The starting design is a 72-residue, three-helix minibinder directed at an antitoxin Xre/MbcA/ParS-like toxin-binding domain-containing protein from an unclassified Marinobacter.

Target sequence: MSFKRITEEELLKGLDAHTAHADELANPLANEMTPPEHLEIQLTNQHGVVALRWIIENQQQFGLSIQDVQKLTGAKSVQNIHAWLSEIELVPEGSIRRLGLLLGIYRGLVEATPSGQEKLAFDWFQRKSHLFAEFPGQSIRDYVLDNPTEKVLKTVCSRIRSLSR

Starting design: SEERREELLDELVKRIAKKVMGEIKERLEEEGFTLMELFMFDLYIEAKAREAVRKNSPEYLEKLERLVEAAR

The predicted pose of the binder on its target:
């Protein structure tokens, strides 16, 4: 009986089965990517670009048109969205904050859903509800689109966060 | 097999990102970032980790083989 060569698939299964081995591969790169303790950590243009790209990739699941994304980010035009994604123009600081609040709304809904049912967060975002006094009988999506300000996004984010506490 | 390989490398990316976030989460909270803003950092770190892993995927697969063999 001779030893058989490990297939690529068997090797990848090994990674799934051995958490410690995954950490051995991950740790060197994670250490390189971790900002040194003396550096102040800040939201930058790149954080905004990644967040915007993620929202656009999930645009249909959120039920948002590109014009809706424009409104929610504070972009003056759809062309600004494209310029930000292509990095021809920097994402304004206020738009970075709005993007963070949009992600926070989604994350709060995910955390308020039962484990394993995270896709319901997208449905909840669009579903009419009487759960919040600020918009009885209206969906979160429609409420923020009707009032696309940083203050409203913060309020919605805060109310959703309280659902998982 | 290509699909499975992508899934396992994606798991590696997520582990890298989780490790980095674990190292800086308290710093982010001390700086005043809310839980909602932390998700923005999560996405960014995952994107950067994916870039790094994608550039070196054959190397990571080879290293994985060595680690699995050593654990047997």
């Amino acid at each position: 009986m001779s030893f058989k060569r490990i297939t690529e698939e068997e090797l990848l299964k090994g990674l799934d089965a051995h958490t410690a081995h995954a950490d051995e591969l991950a740790n060197p790169l994670a250490n390189e990517m971790t900002p040194p303790e003396h550096l102040e950590i800040q939201l930058t243009n790149q954080h905004g670009v990644v967040a915007l790209r993620w929202i656009i990739e999930n645009q249909q699941q959120f039920g948002l048109s590109i014009q809706d994304v424009q409104k929610l980010t504070g972009a003056k035009s759809v062309q600004n969205i494209h310029a930000w994604l292509s990095e021809i123009e920097l994402v304004p600081e206020g738009s970075i904050r709005r993007l963070g609040l949009l992600l926070g709304i989604y994350r709060g809904l995910v955390e308020a859903t039962p484990s394993g049912q995270e896709k319901l967060a997208f449905d909840w975002f669009q579903r009419k509800s009487h759960l919040f006094a600020e918009f009885p009988g209206q969906s979160i999506r429609d409420y923020v689109l009707d009032n696309p300000t940083e203050k409203v996004l913060k309020t919605v984010c805060s109310r959703i966060r309280s659902l998982s506490r | 097999s290509e699909e499975r390989r992508e899934e396992l490398l994606d798991e590696l990316v997520k582990r890298i990102a989780k490790k980095v976030m674990g190292e800086i989460k308290e710093r982010l909270e001390e700086e005043g970032f809310t839980l909602m803003e932390l998700f923005m950092f999560d996405l960014y770190i995952e994107a950067k980790a994916r870039e790094a892993v994608r550039k070196n995927s054959p190397e990571y697969l080879e290293k994985l083989e060595r680690l699995v063999e050593a654990a047997r």

The binder's first helix runs along the target's helical stretch from L12 to M33 and reaches the loop from T34 to L43. Its second helix meets the end of that loop and a largely hydrophobic surface that includes target H47, W54 and L103. The third lies against the target's N-terminal region, near L11 and L25. All structures and binding outcomes described here are computational estimates, and none has been measured. Each round mutates the best design so far, called the template, and is compared with it.

## Round 1: A49Y

A49Y, in the binder's second helix, is predicted to be severely damaging. In the template, the alanine's methyl group rests against target M33. The tyrosine variant cannot be placed reliably on the target, so its contacts are unknown, but a plausible inference is that an aromatic ring needs more room than this site offers.

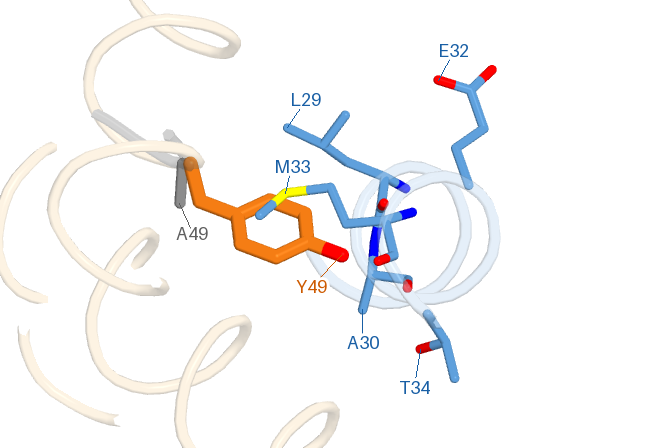
A49Y laid onto the template's pose, with the old side chain gray, the new one orange and target L29, A30, E32, M33 and T34 blue. In every panel, a dashed line is a polar contact in that particular model; the description keeps to bonds found in a majority of the models.

## Round 2: R15V and F41N

Together, R15V and F41N score far below the template. Binder R15 lies along target T19 and A22, while binder F41 sits among target I41, Q42, L43 and H47. Valine shortens the first side chain, and asparagine replaces a hydrophobic ring with a small polar amide. No dependable binding mode emerges, and either loss could be responsible.

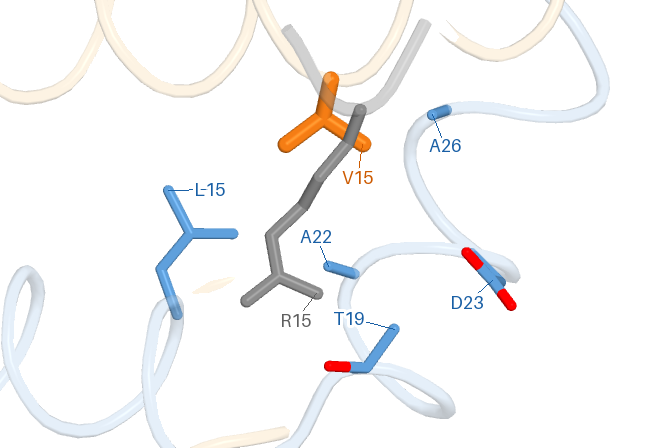
R15V beside target L15, T19, A22, D23 and A26.

## Round 3: A49V

A49V is expected to hurt, though less than tyrosine at the same position. Valine adds only two carbons beside target M33, yet the variant's placement is again uncertain. The site appears to have little spare volume, and a β-branched residue may also suit the helix less well than alanine.

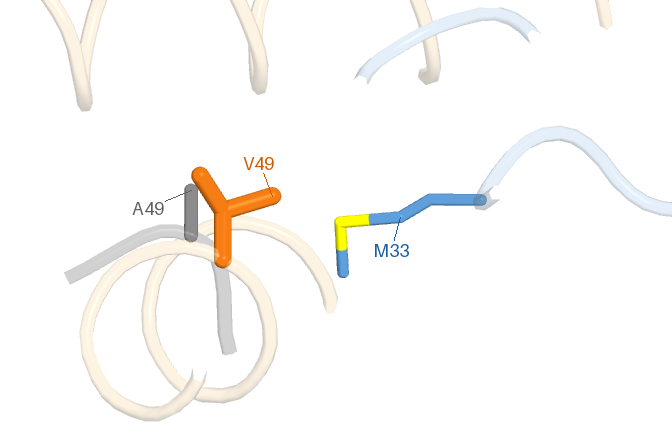
A49V next to target M33.

## Round 4: F33L and A49G

Combining F33L with A49G is predicted to be very damaging. Binder F33, in the loop after the first helix, leans on target I41, and leucine offers a smaller, nonaromatic surface. Glycine removes the methyl group that meets target M33 and tends to loosen helices. With no trustworthy model of the complex and neither mutation tried alone, these explanations cannot be separated.

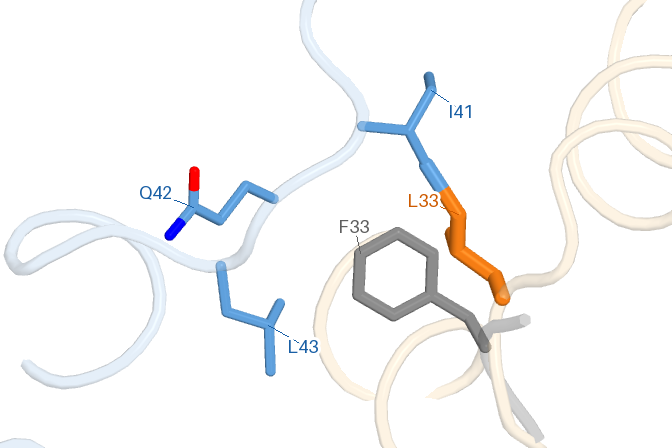
F33L with target I41, Q42 and L43.

## Round 5: L43M and Y44Q

The second-helix pair L43M and Y44Q scores far below the template. Binder L43 normally contacts target W54 and L103, and binder Y44 lies against target Q46 and H47. The variant has no well-defined position on the target. Both replacements are more flexible and glutamine lacks the ring, so poorer packing at either site is a reasonable guess.

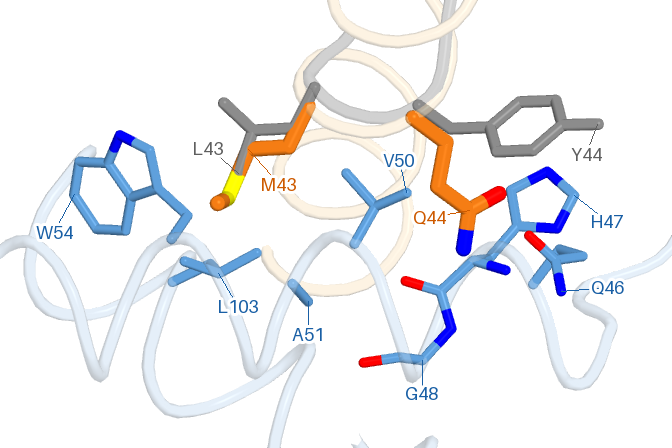
L43M and Y44Q laid onto the template's pose, near target Q46, H47, V50, W54 and L103.

## Round 6: R27H

R27H, late in the first helix, is expected to hurt badly. The arginine hydrogen-bonds to the backbone of target P35, P36 and L39 and also touches E37 and I41. Histidine is shorter and mostly neutral, and probably cannot span the same carbonyl groups, although the predicted complex is too uncertain to show this.

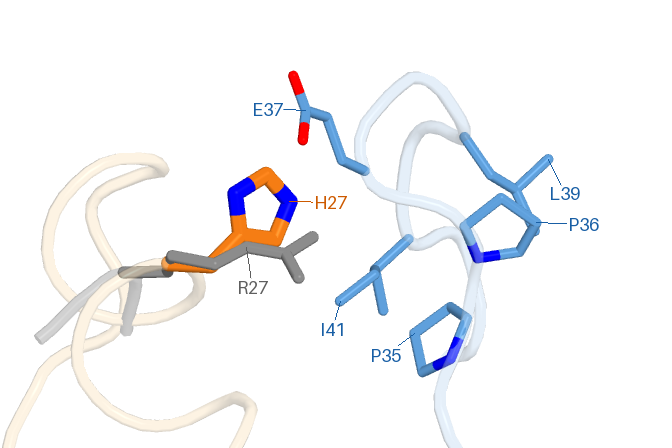
R27H at target P35, P36, E37, L39 and I41.

## Round 7: R27K

R27K scores below the template. Lysine keeps the positive charge and the contact with target I41, and it hydrogen-bonds to the backbone of target E37 and L39. The bonds to P35 and P36 are gone, however. Charge alone therefore seems insufficient, with the loop favoring the broad spread of donors on arginine's guanidinium group.

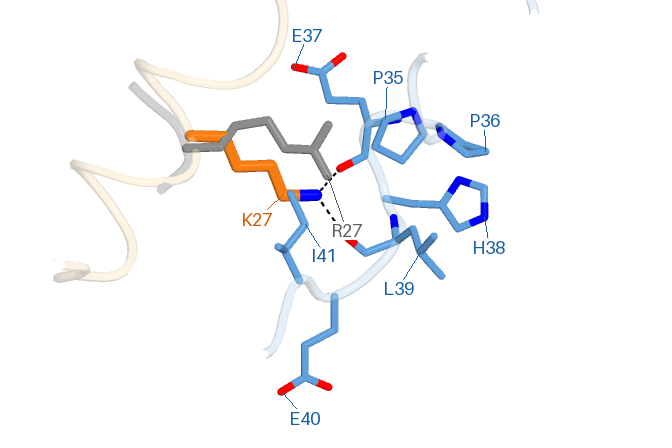
R27K beside the target loop from P35 to I41.

## Round 8: R27Q

Glutamine at the same position, R27Q, is predicted to be damaging. It retains the backbone bond to target L39 and the contact with I41, but loses P35 and P36, as lysine does. A new hydrogen bond from binder K19 to target N27 apparently does not make up the difference.

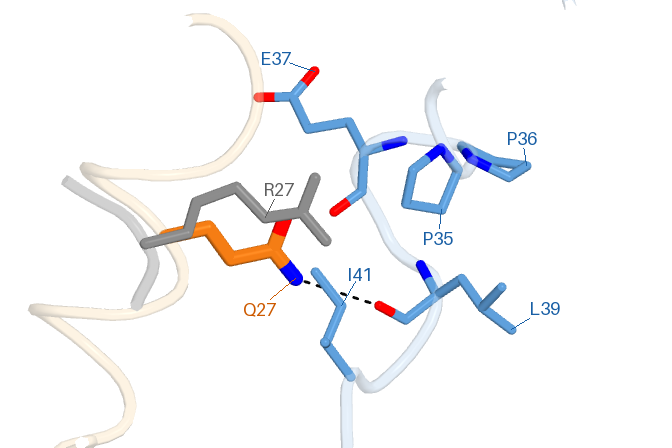
R27Q with target P35, P36, E37, L39 and I41.

## Round 9: R27E and F41V

With R27E and F41V, the design scores far below the template, and no reliable arrangement is found. Glutamate carries a negative charge and cannot donate arginine's hydrogen bonds to the target backbone. Valine removes much of the surface that meets target I41, Q42, L43 and H47. The earlier replacements of binder R27 make glutamate a likely contributor, but its share is unknown.

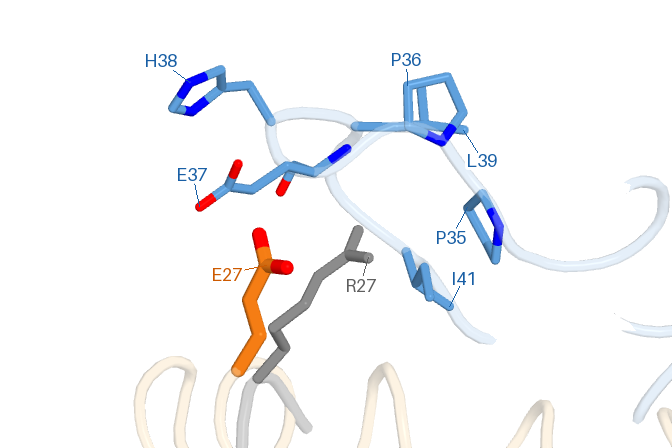
R27E near target P35, P36, E37, H38, L39 and I41.

## Round 10: L67W

In the third helix, L67W is predicted to be tolerated, without gain. Tryptophan keeps leucine's contacts with target H21 and L25 and exchanges E24 for H18 and A22. Elsewhere, binder K19 forms a salt bridge with target D23, and both it and binder R15 reach target A26. There seems to be room for a large ring, but the starting design remains the template.

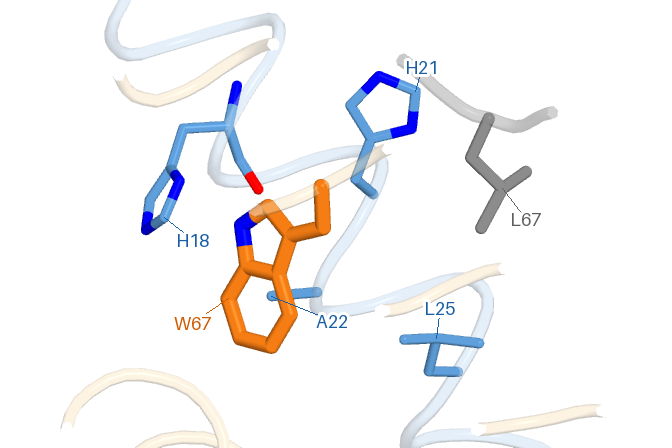
L67W with target H18, H21, A22 and L25, the old binder laid onto the new pose.

## Round 11: A71S

A71S scores about level with the template and is not kept. Near the binder's C-terminus, alanine only grazes target H21 and serine only grazes H18, consistent with a peripheral position. Binder K19 gains a salt bridge to target D23 and a hydrogen bond to N27, again with no net predicted benefit.

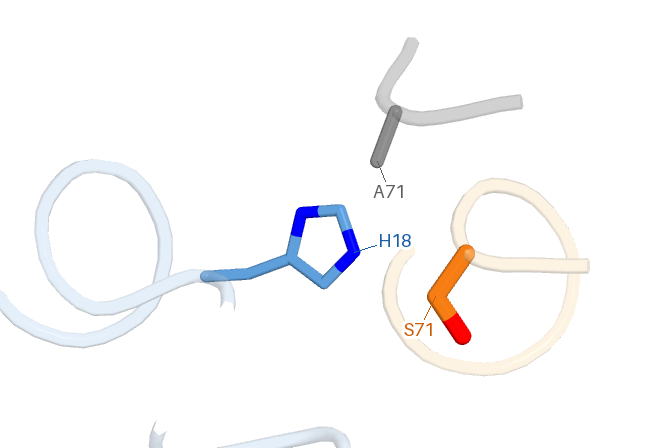
A71S near target H18, the old binder laid onto the new pose.

## Round 12: E11K

E11K, in the first helix, is expected to help. The glutamate has no persistent partner on the target, whereas lysine reaches target L12, presumably using its long aliphatic stem. Reversing a charge in this acidic stretch of the binder may also matter. The variant becomes the template.

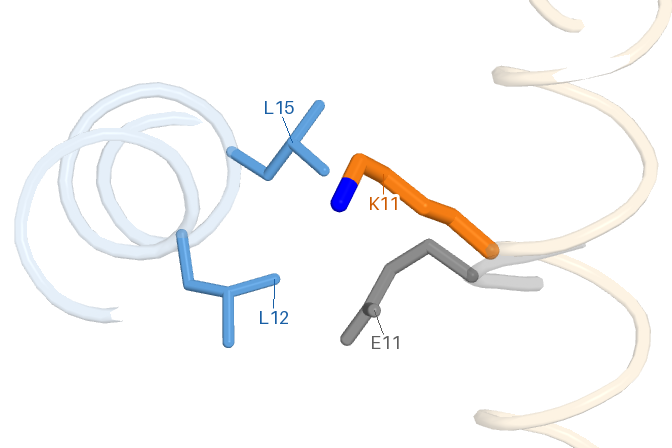
E11K beside target L12 and L15.

## Round 13: E7A and M36G

Adding E7A and M36G is predicted to be highly advantageous. Binder position 7 makes no lasting target contact before or after. At the start of the second helix, M36 presses on target G100 and L101, while glycine only skims G100, L103 and G104.

The binder also shifts. Its L12 moves from target L25 and A26 to A22, its I16 gains target A22 and L25, and its K11 loses target L12. Removing the methionine may let the second helix settle more comfortably against the target, but E7A could contribute through charge or helix stability, and neither is tested alone. Both join E11K in the template.

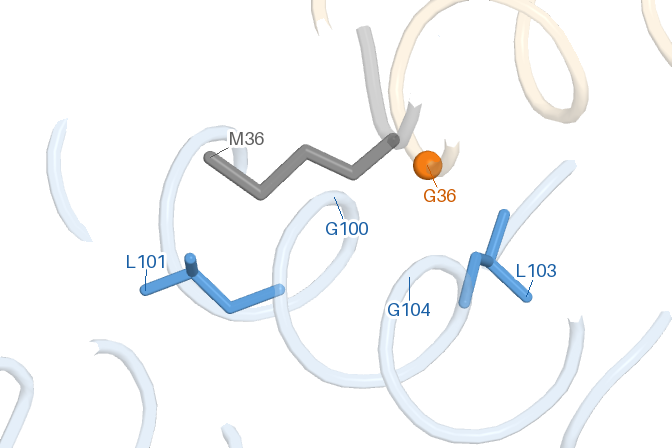
M36G facing target G100, L101, L103 and G104.

## Round 14: I24L

I24L is expected neither to help nor to hurt, and is not carried forward. In the template, this first-helix isoleucine contacts target M33 and I41, whereas leucine meets P35. The binder moves again, its L12 returning to target L25 and A26 and its I16 to target L29, at the expense of their newer contacts. The first helix thus seems to have alternative seatings of similar quality.

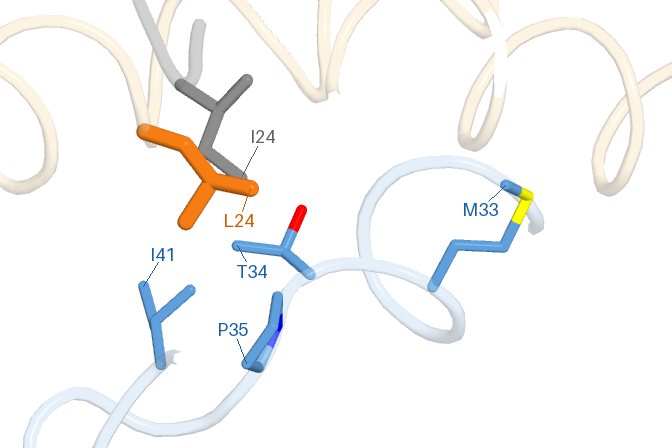
I24L among target M33, T34, P35 and I41.

## Round 15: L12N and E31F

L12N paired with E31F scores below the template. Asparagine still touches target A22, but puts a polar amide against a nonpolar side chain. Phenylalanine lies against target E40 and I41 but cannot make glutamate's hydrogen bond to the I41 backbone, and binder I24 loses its own contact with I41. Either mutation could account for the decline.

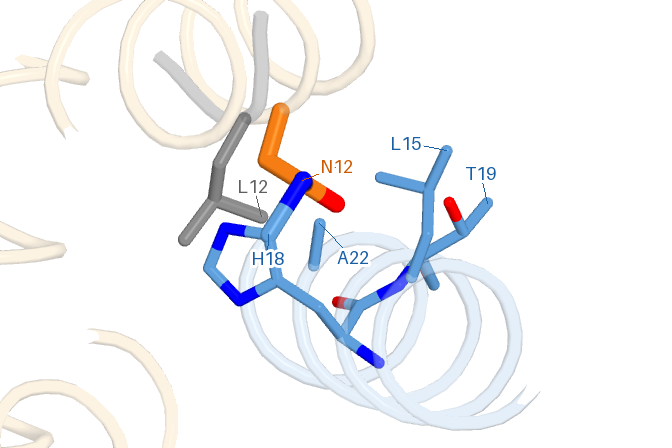
L12N near target L15, H18, T19 and A22.

## Round 16: L43Y and S57T

L43Y and S57T together are expected to hurt greatly. In the template, binder L43 rests on target W54, and binder S57, in the loop before the third helix, hydrogen-bonds to target H21. Tyrosine may crowd the tryptophan, or threonine's extra methyl may disturb the loop. The variant's position is too uncertain to distinguish these possibilities.

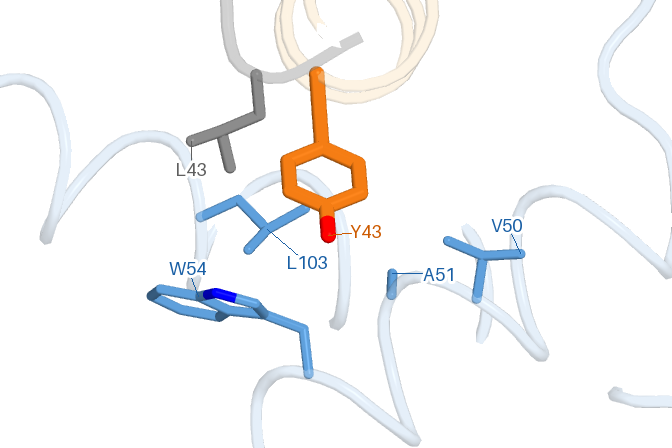
L43Y with target V50, A51, W54 and L103.

## Round 17: E23M and F33Y

E23M with F33Y is predicted to be tolerated, leaving the template unchanged. Methionine keeps the contact with target A30 and adds T34. Tyrosine stays against target L43 and trades side-chain packing on I41 for a hydrogen bond to its backbone. The second helix gains contacts with target Q42 and V50, while the first loses some with L29, M33 and P35, so the changes may cancel.

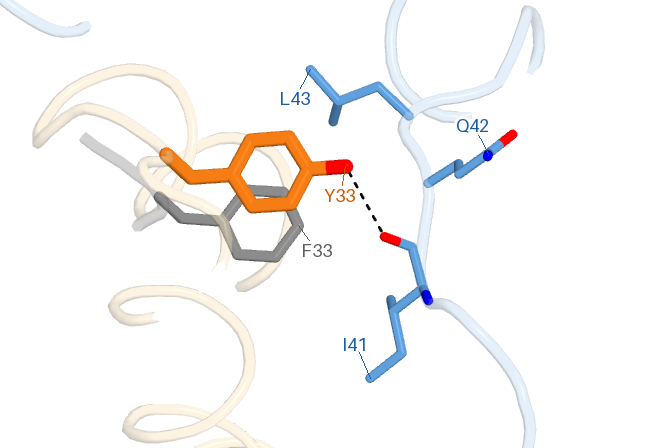
F33Y beside target I41, Q42 and L43.

## Round 18: L64S and A70Y

The third-helix mutations L64S and A70Y score much the same as the template and are not adopted. Binder L64 by now only brushes target H18, and serine has no regular partner. At binder position 70, both alanine and tyrosine contact target I6. That such different side chains make little difference suggests that this part of the helix contributes only modestly.

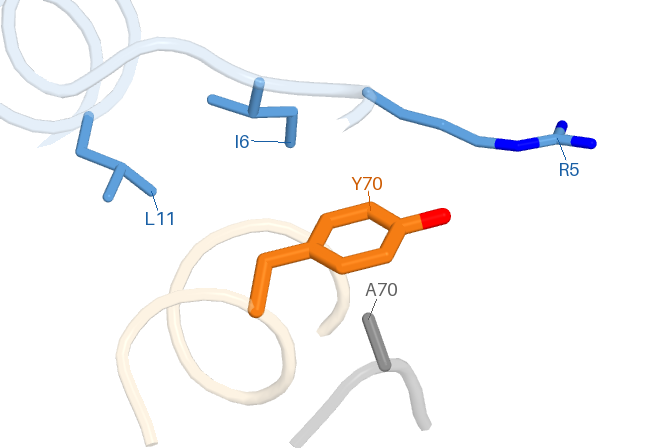
A70Y near target R5, I6 and L11, the old binder laid onto the new pose.

## The best design and the target's preferences

The best design is the round 13 variant, which carries E7A, E11K and M36G. It scores far above the starting design, and its interface is predicted with confidence.

Final design: SEERREALLDKLVKRIAKKVMGEIKERLEEEGFTLGELFMFDLYIEAKAREAVRKNSPEYLEKLERLVEAAR

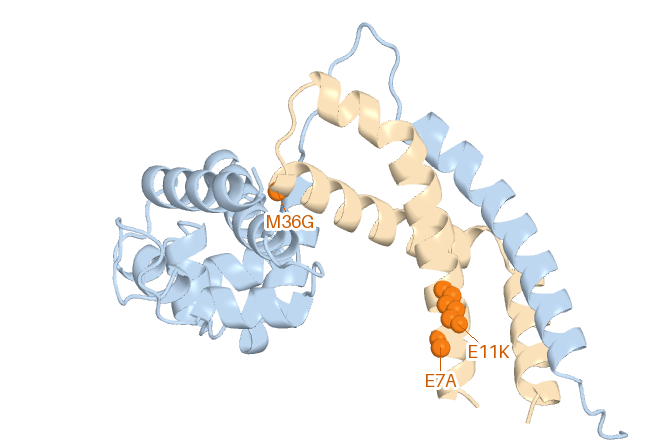
The whole final complex, with the target pale blue, the binder pale orange and the changes E7A, E11K and M36G as orange spheres.

The predictions favor a binder that engages both the backbone and the side chains of the target loop from P35 to L43. The clearest preference is for arginine at binder position 27, donating hydrogen bonds to the backbone, where histidine, lysine and glutamine all score lower. Around it, binder I24, L28, F33 and F41 enclose target I41, and binder E31 bonds to that residue's backbone. On the second helix, hydrophobic F39, M40, L43 and Y44 cover the target surface around H47, W54 and L103. Binder F41, L43 and Y44 are best retained, as are L12 and E31, although that evidence comes only from paired mutations.

Small residues are favored at two second-helix sites. Alanine is preferred at position 49, where larger side chains are expected to hurt in the starting design, and glycine at 36 is favored in combination with alanine at 7. Lysine is preferred to glutamate at position 11. The outer part of the third helix accepts varied side chains, but neither added bulk there nor extra polar contacts from binder K19 come with a predicted gain in binding.